Biochemist: A phenylalanine on a helix of our target, a TIGR02453 family protein, sits ringed by side chains from a 93-residue minibinder.

The target sequence is: MFQGFTPEAVEFLWGIKFNNNREWFLPRKEQFLALVDRPMRELGSEIFDAIAVEYPKQSLKLHVCRIYRDARRLFGRGPYKDHLWFTIERPHERFEGVPALYFELAPNYFSYGCGYWDASPATMAKLRRRIETDPKRLEKLVRKLNKSRFTLSGEQFKRPKGDVGKLLNPWYNAKNIAVGYDDNPEGVLFTPELKDEVLAGFRELMPLYLYLDSLAGDPEPNKE

The starting binder is: DLLAAVLKVASSEEFRFLLRNLRRYKARHGEGLDMGRVTRRLFVELFIEDRQEAAEDEGATAEELIELGAEFEREAERAYDRYYDEIEREVRR

Backbone model:
């Protein structure tokens, strides 16, 4: 049963960031498992169990990230992730970009939300087409999200793709779609109530998740 | 120009935040940590991230970023060595 992360877990992630090498990490692997990995899996599984019962048609699955970075994407960094996460999403091919609900713990923040890690240009073109042909469904979602704690993140195109009005322009002209809530890694993070907060957030975001996931069924627009 | 890119990273709030947390971490975990080596690596990582963002803005794909990774790393290492004094001056501000 999830009881909260600990300040020692956050400190351990700083330790990974400042000592990102095998010689430091391997003797401390049991600490990683106890401080970070197990609580992450407990939180993820308990939230997943609740969400999956509520959305059985979605065939959702839980994925908890592994500590290892992709060897091809190190970019001067060491071999271990210094931020860890889980996602809840439908089953998909390895390179298919689908939206996910996520929770992330980093040494300097925690975050949860909904969206794509890196939406394909085709996916974003489908979104823009859907906004053009049926803006009201996303308008309803965005008005509700704008009253929530969740904010749209990520880069916009320097040259806007179009103007669909003040409400939807940030979504229409985005390179990627993700909404999230970030906070300092303290307070509720260290309590069992984190589960209730994140679960409530995911429930609030499920309409957005379903909207985004439905884009996969749309026809591809012309090349962009 | 290279110096401008170096100063952008060295004076950034993100780099200053990392260095504050590095100093706090060293105070808690004692004398085994090589502050100079870690500071260098933190700079190099942020410099590479800035170069990646610039390449993405110019249209680089994820695959192209992977291919450029070694070059970005060498560039960052050389930038740190060449402008060490300027970087240290910014760190001490």
């Amino acid at each position: 049963m999830f009881q909260g992360f600990t300040p020692e877990a956050v400190e351990f992630l700083w330790g990974i960031k400042f000592n990102n090498n095998r010689e430091w990490f391997l003797p401390r692997k049991e600490q990683f498992l106890a401080l970070v990995d197990r609580p992450m899996r407990e939180l993820g599984s308990e939230i997943f169990d609740a969400i999956a019962v509520e959305y059985p048609k979605q065939s959702l699955k839980l994925h908890v990230c592994r500590i290892y970075r992709d060897a091809r994407r190190l970019f001067g960094r060491g071999p271990y992730k210094d931020h860890l996460w889980f996602t809840i999403e439908r089953p998909h091919e390895r390179f298919e970009g689908v939206p996910a609900l996520y929770f992330e713990l980093a040494p300097n923040y925690f975050s949860y939300g909904c969206g794509y890690w890196d939406a394909s240009p085709a996916t974003m073109a489908k979104l823009r087409r859907r906004i053009e042909t049926d803006p009201k469904r996303l308008e309803k979602l965005v008005r509700k999200l704008n009253k929530s704690r969740f904010t749209l993140s990520g880069e916009q195109f320097k040259r806007p793709k179009g103007d669909v009005g003040k409400l939807l322009n940030p979504w229409y002209n985005a390179k990627n779609i993700a909404v999230g809530y970030d906070d300092n890694p303290e307070g509720v993070l260290f309590t069992p109530e984190l589960k209730d907060e994140v679960l409530a957030g995911f429930r609030e975001l499920m309409p957005l998740y379903l909207y985004l996931d439905s884009l996969a069924g749309d026809p591809e627009p012309n090349k962009e | 120009d290279l110096l401008a890119a170096v100063l952008k990273v060295a004076s950034s709030e993100e780099f200053r935040f990392l260095l504050r947390n590095l100093r706090r971490y060293k105070a808690r975990h004692g004398e085994g940590l090589d502050m100079g080596r870690v500071t260098r690596r933190l700079f190099v990582e942020l410099f590479i991230e800035d170069r990646q963002e610039a390449a993405e803005d110019e249209g680089a794909t994820a695959e192209e970023l992977i291919e450029l990774g070694a070059e970005f790393e060498r560039e960052a290492e050389r930038a740190y060595d060449r402008y060490y004094d300027e970087i240290e001056r910014e760190v001490r501000r």

How do they meet?

Structural biologist: The binder's second and third helices surround that residue, Phe18, and its helical neighbours, while the third and fourth meet a target loop around Phe75. All structures and outcomes here come from computation, not experiment. Each candidate is compared with its parent, the best binder so far.

Biochemist: Does binding survive Ala5 to Ser with Leu42 to Asp?

Structural biologist: It is predicted to weaken. Binder Leu42, in the third helix, rests against target Phe18, whereas aspartate finds no lasting partner and the binder shifts. Position 5 has no stable contact either way. Charge probably suits the ring poorly, though neither replacement is tested alone.

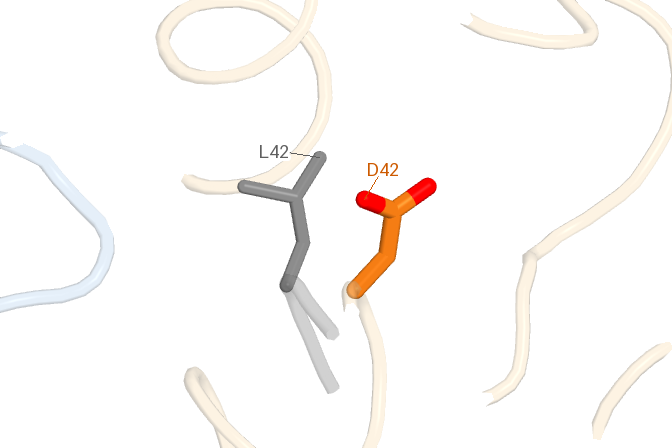
Leu42 to Asp, with the old binder overlaid on the new pose, the old side chain gray, the new orange, and target residues, blue elsewhere, too distant to draw. The close-ups each come from a single predicted structure, whose polar contacts are dashed; some don't hold up in repeat predictions, and the text doesn't count them.

Biochemist: Is Arg28 to Tyr worth pursuing?

Structural biologist: No, predicted binding is far worse. Arg28, in the binder's second helix, forms a salt bridge with target Glu11. Tyrosine holds no contact and the binder sits differently, plausibly because that attraction is gone.

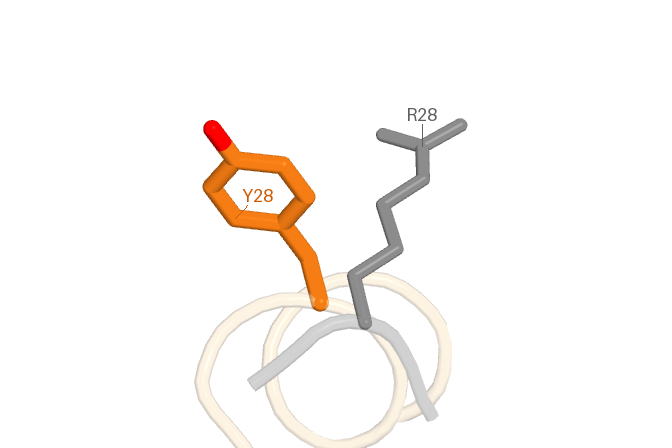
Arg28 to Tyr, with the old binder overlaid on the new pose and no target residue near enough to draw.

Biochemist: What should Val38 to Lys do to target engagement?

Structural biologist: Probably weaken it greatly. Val38, in the binder's third helix, touches target Phe18, and with lysine the binder cannot be placed reliably. A long, charged side chain seems a poor substitute in this nonpolar contact.

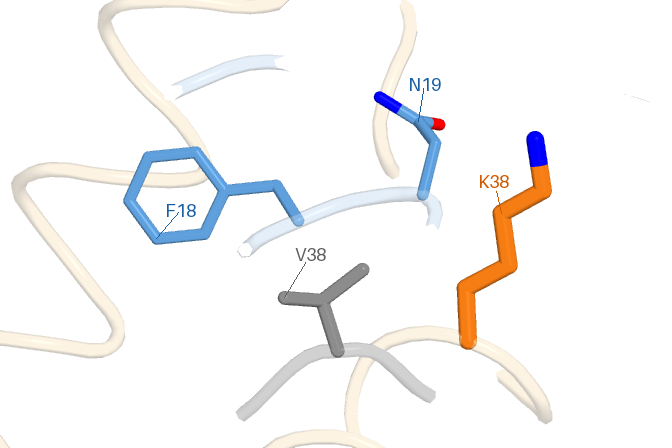
Val38 to Lys, overlaid on the parent's pose, with target Phe18 and Asn19.

Biochemist: Should I worry about Phe17 to Leu?

Structural biologist: No, it should enhance binding. In the binder's second helix, phenylalanine meets target Trp14 and Asn108, while leucine keeps only Asn108. The smaller side chain may let its neighbours settle better, but the contacts alone don't explain the gain. This candidate becomes the parent.

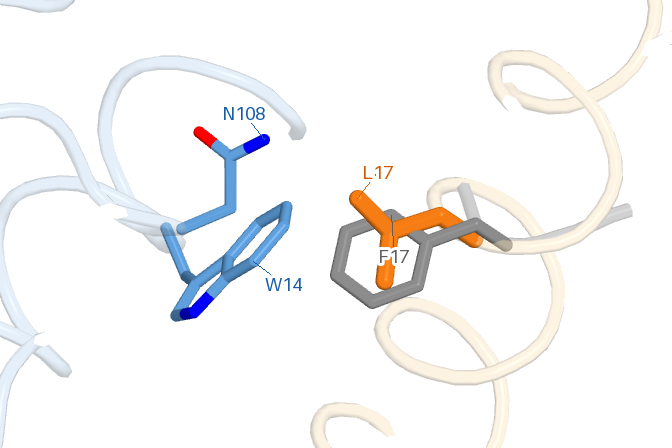
Phe17 to Leu, with target Trp14 and Asn108.

Biochemist: Does binding stay intact with Arg41 to Val and Glu49 to Gln?

Structural biologist: No, it is predicted to weaken sharply. In the binder's third helix, Arg41 hydrogen-bonds to the backbone of target Phe18, while Glu49 has no regular partner. The candidate has no dependable placement. Valine's side chain cannot donate that bond, a likely cause, though the replacements aren't separated.

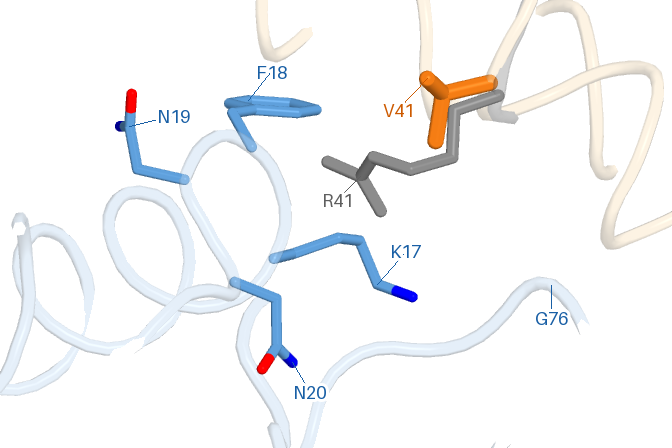
Arg41 to Val, overlaid on the parent's pose, with target Lys17 through Asn20 and Gly76.

Biochemist: Is there promise in Arg24 to Tyr with Leu33 to Gln?

Structural biologist: No, modelled binding is much worse. Binder Arg24 only grazes target Trp14, and Leu33, in a binder loop, brushes target Phe18 and Asn19. How the candidate would dock is unclear, and such light contacts don't account for so large a loss.

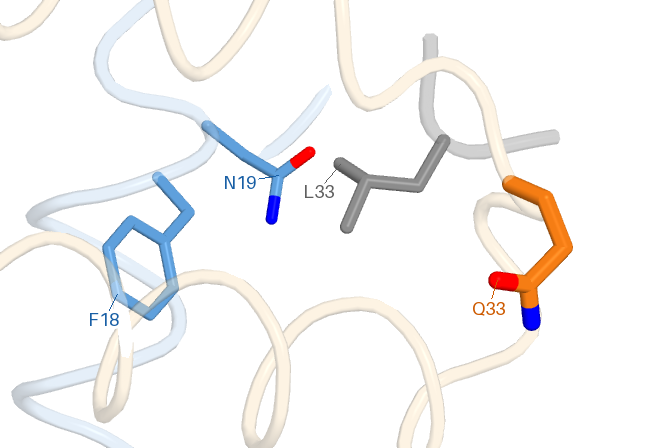
Leu33 to Gln, overlaid on the parent's pose, with target Phe18 and Asn19.

Biochemist: Predict the consequence of Ala62 to Gly.

Structural biologist: Probably no change in engagement. Neither residue keeps a target contact from this spot in the binder's fourth helix, so the methyl group appears dispensable. The parent stays.

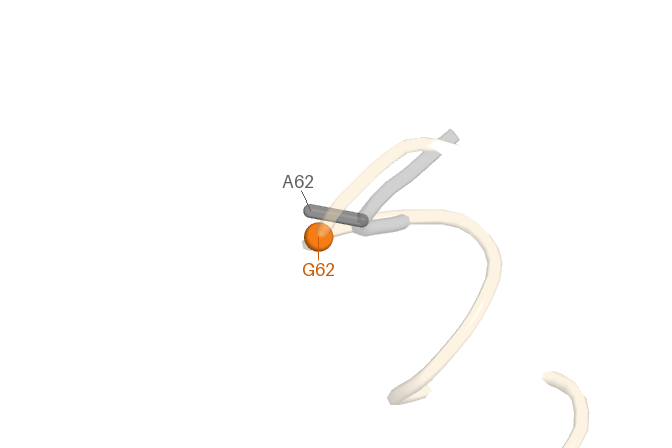
Ala62 to Gly, with no target residue near enough to draw.

Biochemist: Might Tyr25 to Met with Ile66 to Gln wreck binding?

Structural biologist: Yes, it is predicted to worsen severely. Binder Tyr25 spans target Glu11, Trp14, Gly15 and Phe18, while binder Ile66 leans on Arg73 in the target loop. No convincing arrangement emerges afterwards. Losing the broad ring could be costly, but so could making position 66 polar.

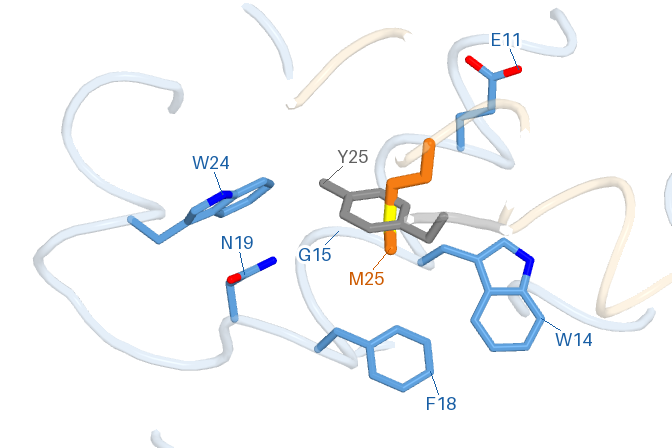
Tyr25 to Met, with target residues including Glu11, Trp14, Gly15 and Phe18.

Biochemist: Does binding survive Leu18 to Phe with Leu42 to Met?

Structural biologist: No, computed binding falls steeply. Binder position 18 keeps target Lys17 but trades Trp14 for Phe18, while position 42 leaves Phe18 for Lys17. Elsewhere, binder Ile66 gains target Phe75, and binder Glu73 loses target Gly76. Both replacements are hydrophobic, so shape apparently matters too.

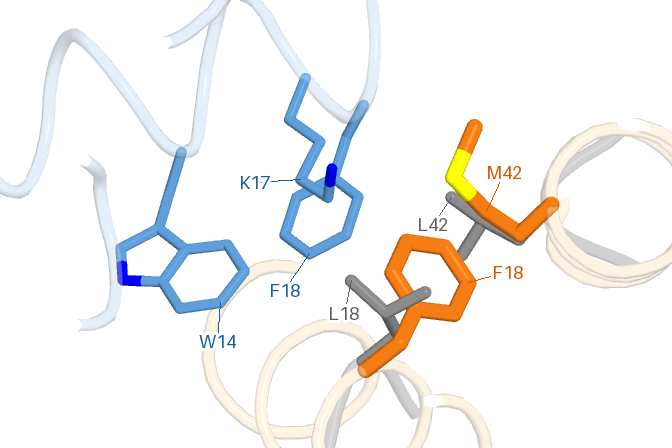
Leu18 to Phe and Leu42 to Met, with target Trp14, Lys17 and Phe18.

Biochemist: Is Leu17 to Ile with Leu22 to Val worth taking further?

Structural biologist: No, it is expected to bind far worse. These second-helix leucines touch target Asn108 and Phe18 respectively, and the candidate lacks a trustworthy pose. Both new residues branch near the backbone, which helices tolerate less well, and valine has less reach. Either replacement could be responsible.

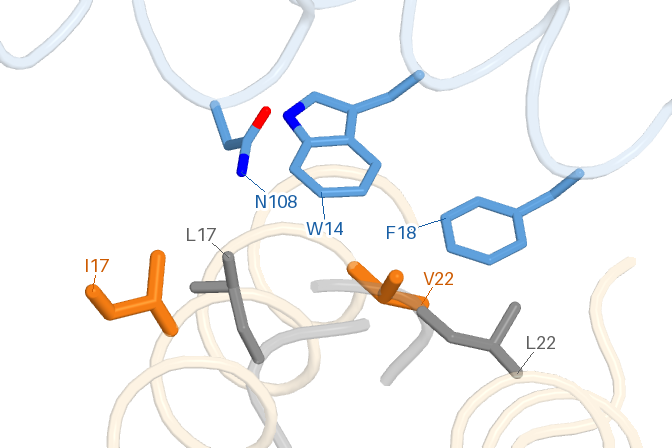
Leu17 to Ile and Leu22 to Val, with target Trp14, Phe18 and Asn108.

Biochemist: What do you expect from Gln52 to Trp with Glu73 to Tyr?

Structural biologist: Probably much the same engagement. Binder position 52, previously without a consistent partner, reaches target Phe75, and position 73 adds that ring to its contact with target Gly76. However, binder Asp57 loses its salt bridge to target Lys158, perhaps cancelling the extra packing. Neither replacement is kept.

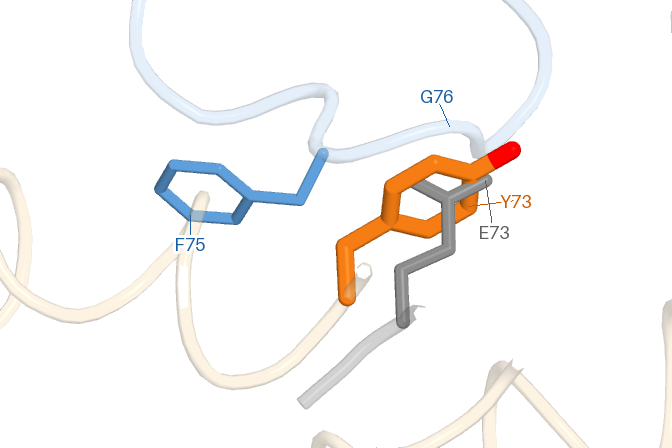
Glu73 to Tyr, with target Phe75 and Gly76.

Biochemist: Should Glu73 to Gln concern me?

Structural biologist: No, it should improve binding. From the binder's fourth helix, glutamate lies against target Gly76, whereas glutamine only skims Phe75 and Gly76. A neutral amide may suit the loop's backbone better. Removing charge may not suffice, since the tyrosine candidate brings no gain. Gln73 joins Leu17 in the parent.

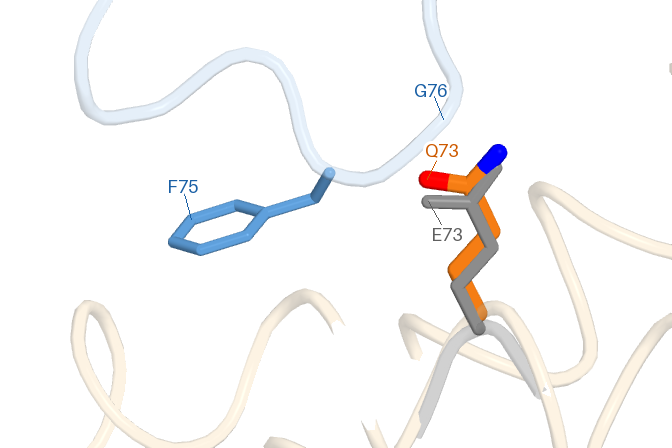
Glu73 to Gln, with target Phe75 and Gly76.

Biochemist: Does binding withstand Gln52 to Arg?

Structural biologist: Yes, it is predicted to stay about level. In this parent, Gln52 on the third helix already contacts target Phe75, and arginine does likewise. The added charge seems to offer nothing, so glutamine stays.

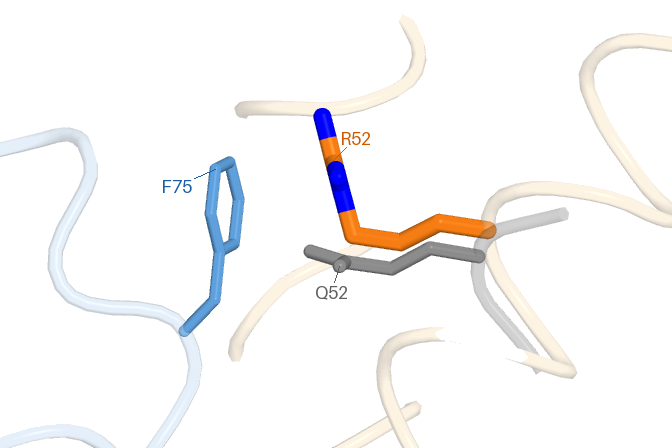
Gln52 to Arg, with target Phe75.

Biochemist: Is Ile48 to Met worth pursuing?

Structural biologist: Not for predicted binding, which is essentially unchanged. Both side chains reach target Phe75 from the binder's third helix, suggesting that this contact accepts different nonpolar shapes. The parent keeps isoleucine.

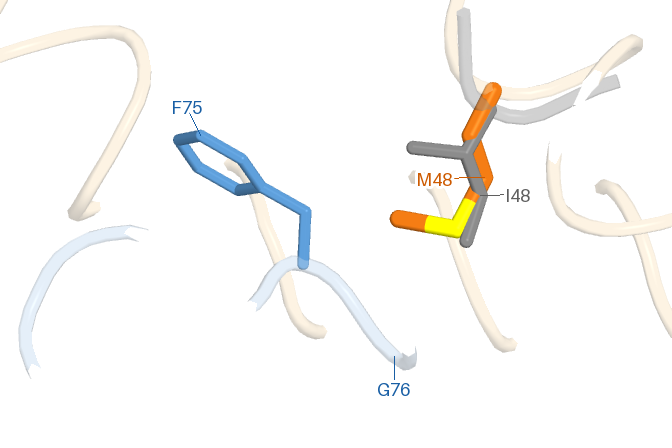
Ile48 to Met, with target Phe75 and Gly76.

Biochemist: Predict the effect of His29 to Lys.

Structural biologist: Probably much weaker engagement. Binder His29, in the second helix, both touches and hydrogen-bonds to target Glu11. Lysine keeps the contact without the bond, and binder Arg41 loses its bond to the backbone of target Phe18. Geometry seems to count for more here than an opposite charge.

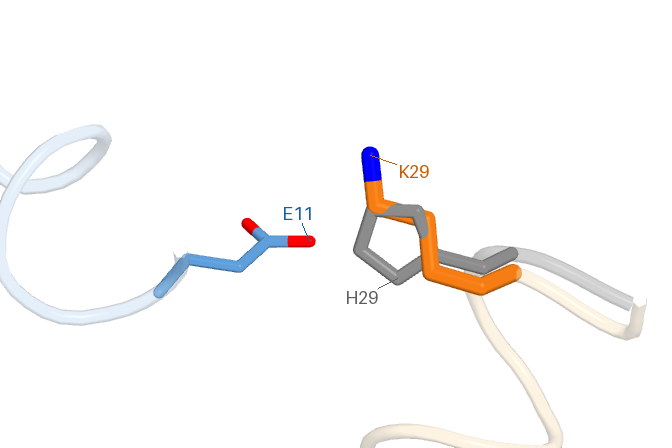
His29 to Lys, with target Glu11.

Biochemist: Should I worry about Gln52 to Ile with Ala62 to Gly?

Structural biologist: No, binding should strengthen. Binder position 52 still meets target Phe75, and position 62 still just brushes target Arg73. The salt bridge to target Glu11 passes from binder Arg28 to Arg24. Isoleucine plausibly suits the ring better, and Gly62 alone changes little in an earlier parent, but Ile52 is never tested alone. Both are kept.

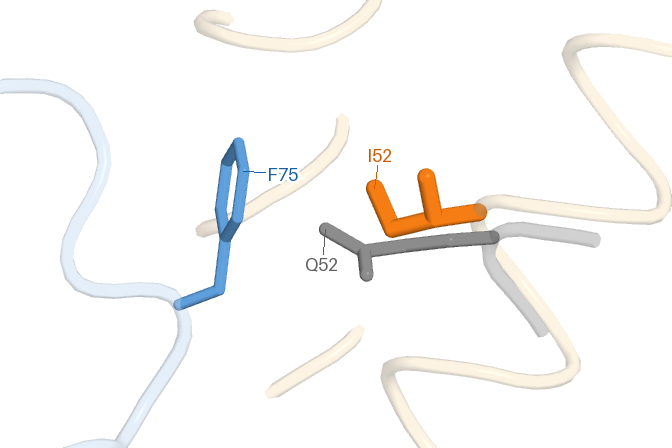
Gln52 to Ile, with target Phe75.

Biochemist: Which design comes out best overall?

Structural biologist: That one, carrying Leu17, Ile52, Gly62 and Gln73. Its predicted binding is far better than the starting binder's, and its interface is modelled with confidence.

Its sequence is: DLLAAVLKVASSEEFRLLLRNLRRYKARHGEGLDMGRVTRRLFVELFIEDRIEAAEDEGATGEELIELGAEFQREAERAYDRYYDEIEREVRR

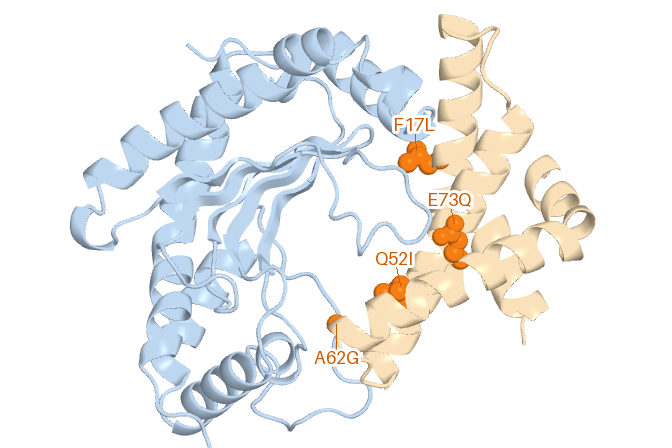
The final complex, with the target pale blue, the binder pale orange, and side chains that differ from the start as orange spheres.

Biochemist: So what does this target want from a binder?

Structural biologist: The predictions favor a closely fitted nonpolar surface around target Trp14 and Phe18, built from binder Leu18, Leu22, Val38, Leu42 and the ring of Tyr25, with leucine preferred over phenylalanine at position 17. Polar contacts border it: binder Arg41 bonds to the target backbone, while target Glu11 takes a hydrogen bond from binder His29 and a salt bridge from an arginine at 24 or 28.

The target loop appears more forgiving. Favored there are nonpolar side chains at binder positions 48 and 52 against target Phe75, and glutamine at 73, which in the final model hydrogen-bonds to the backbone of target Gly76. Extra aromatic bulk there brings no computed gain.

The predictions argue against putting charge into the nonpolar patch around target Phe18, removing the hydrogen-bonding and salt-bridging residues beside it, or assuming that its leucines can be exchanged for any other hydrophobic residue.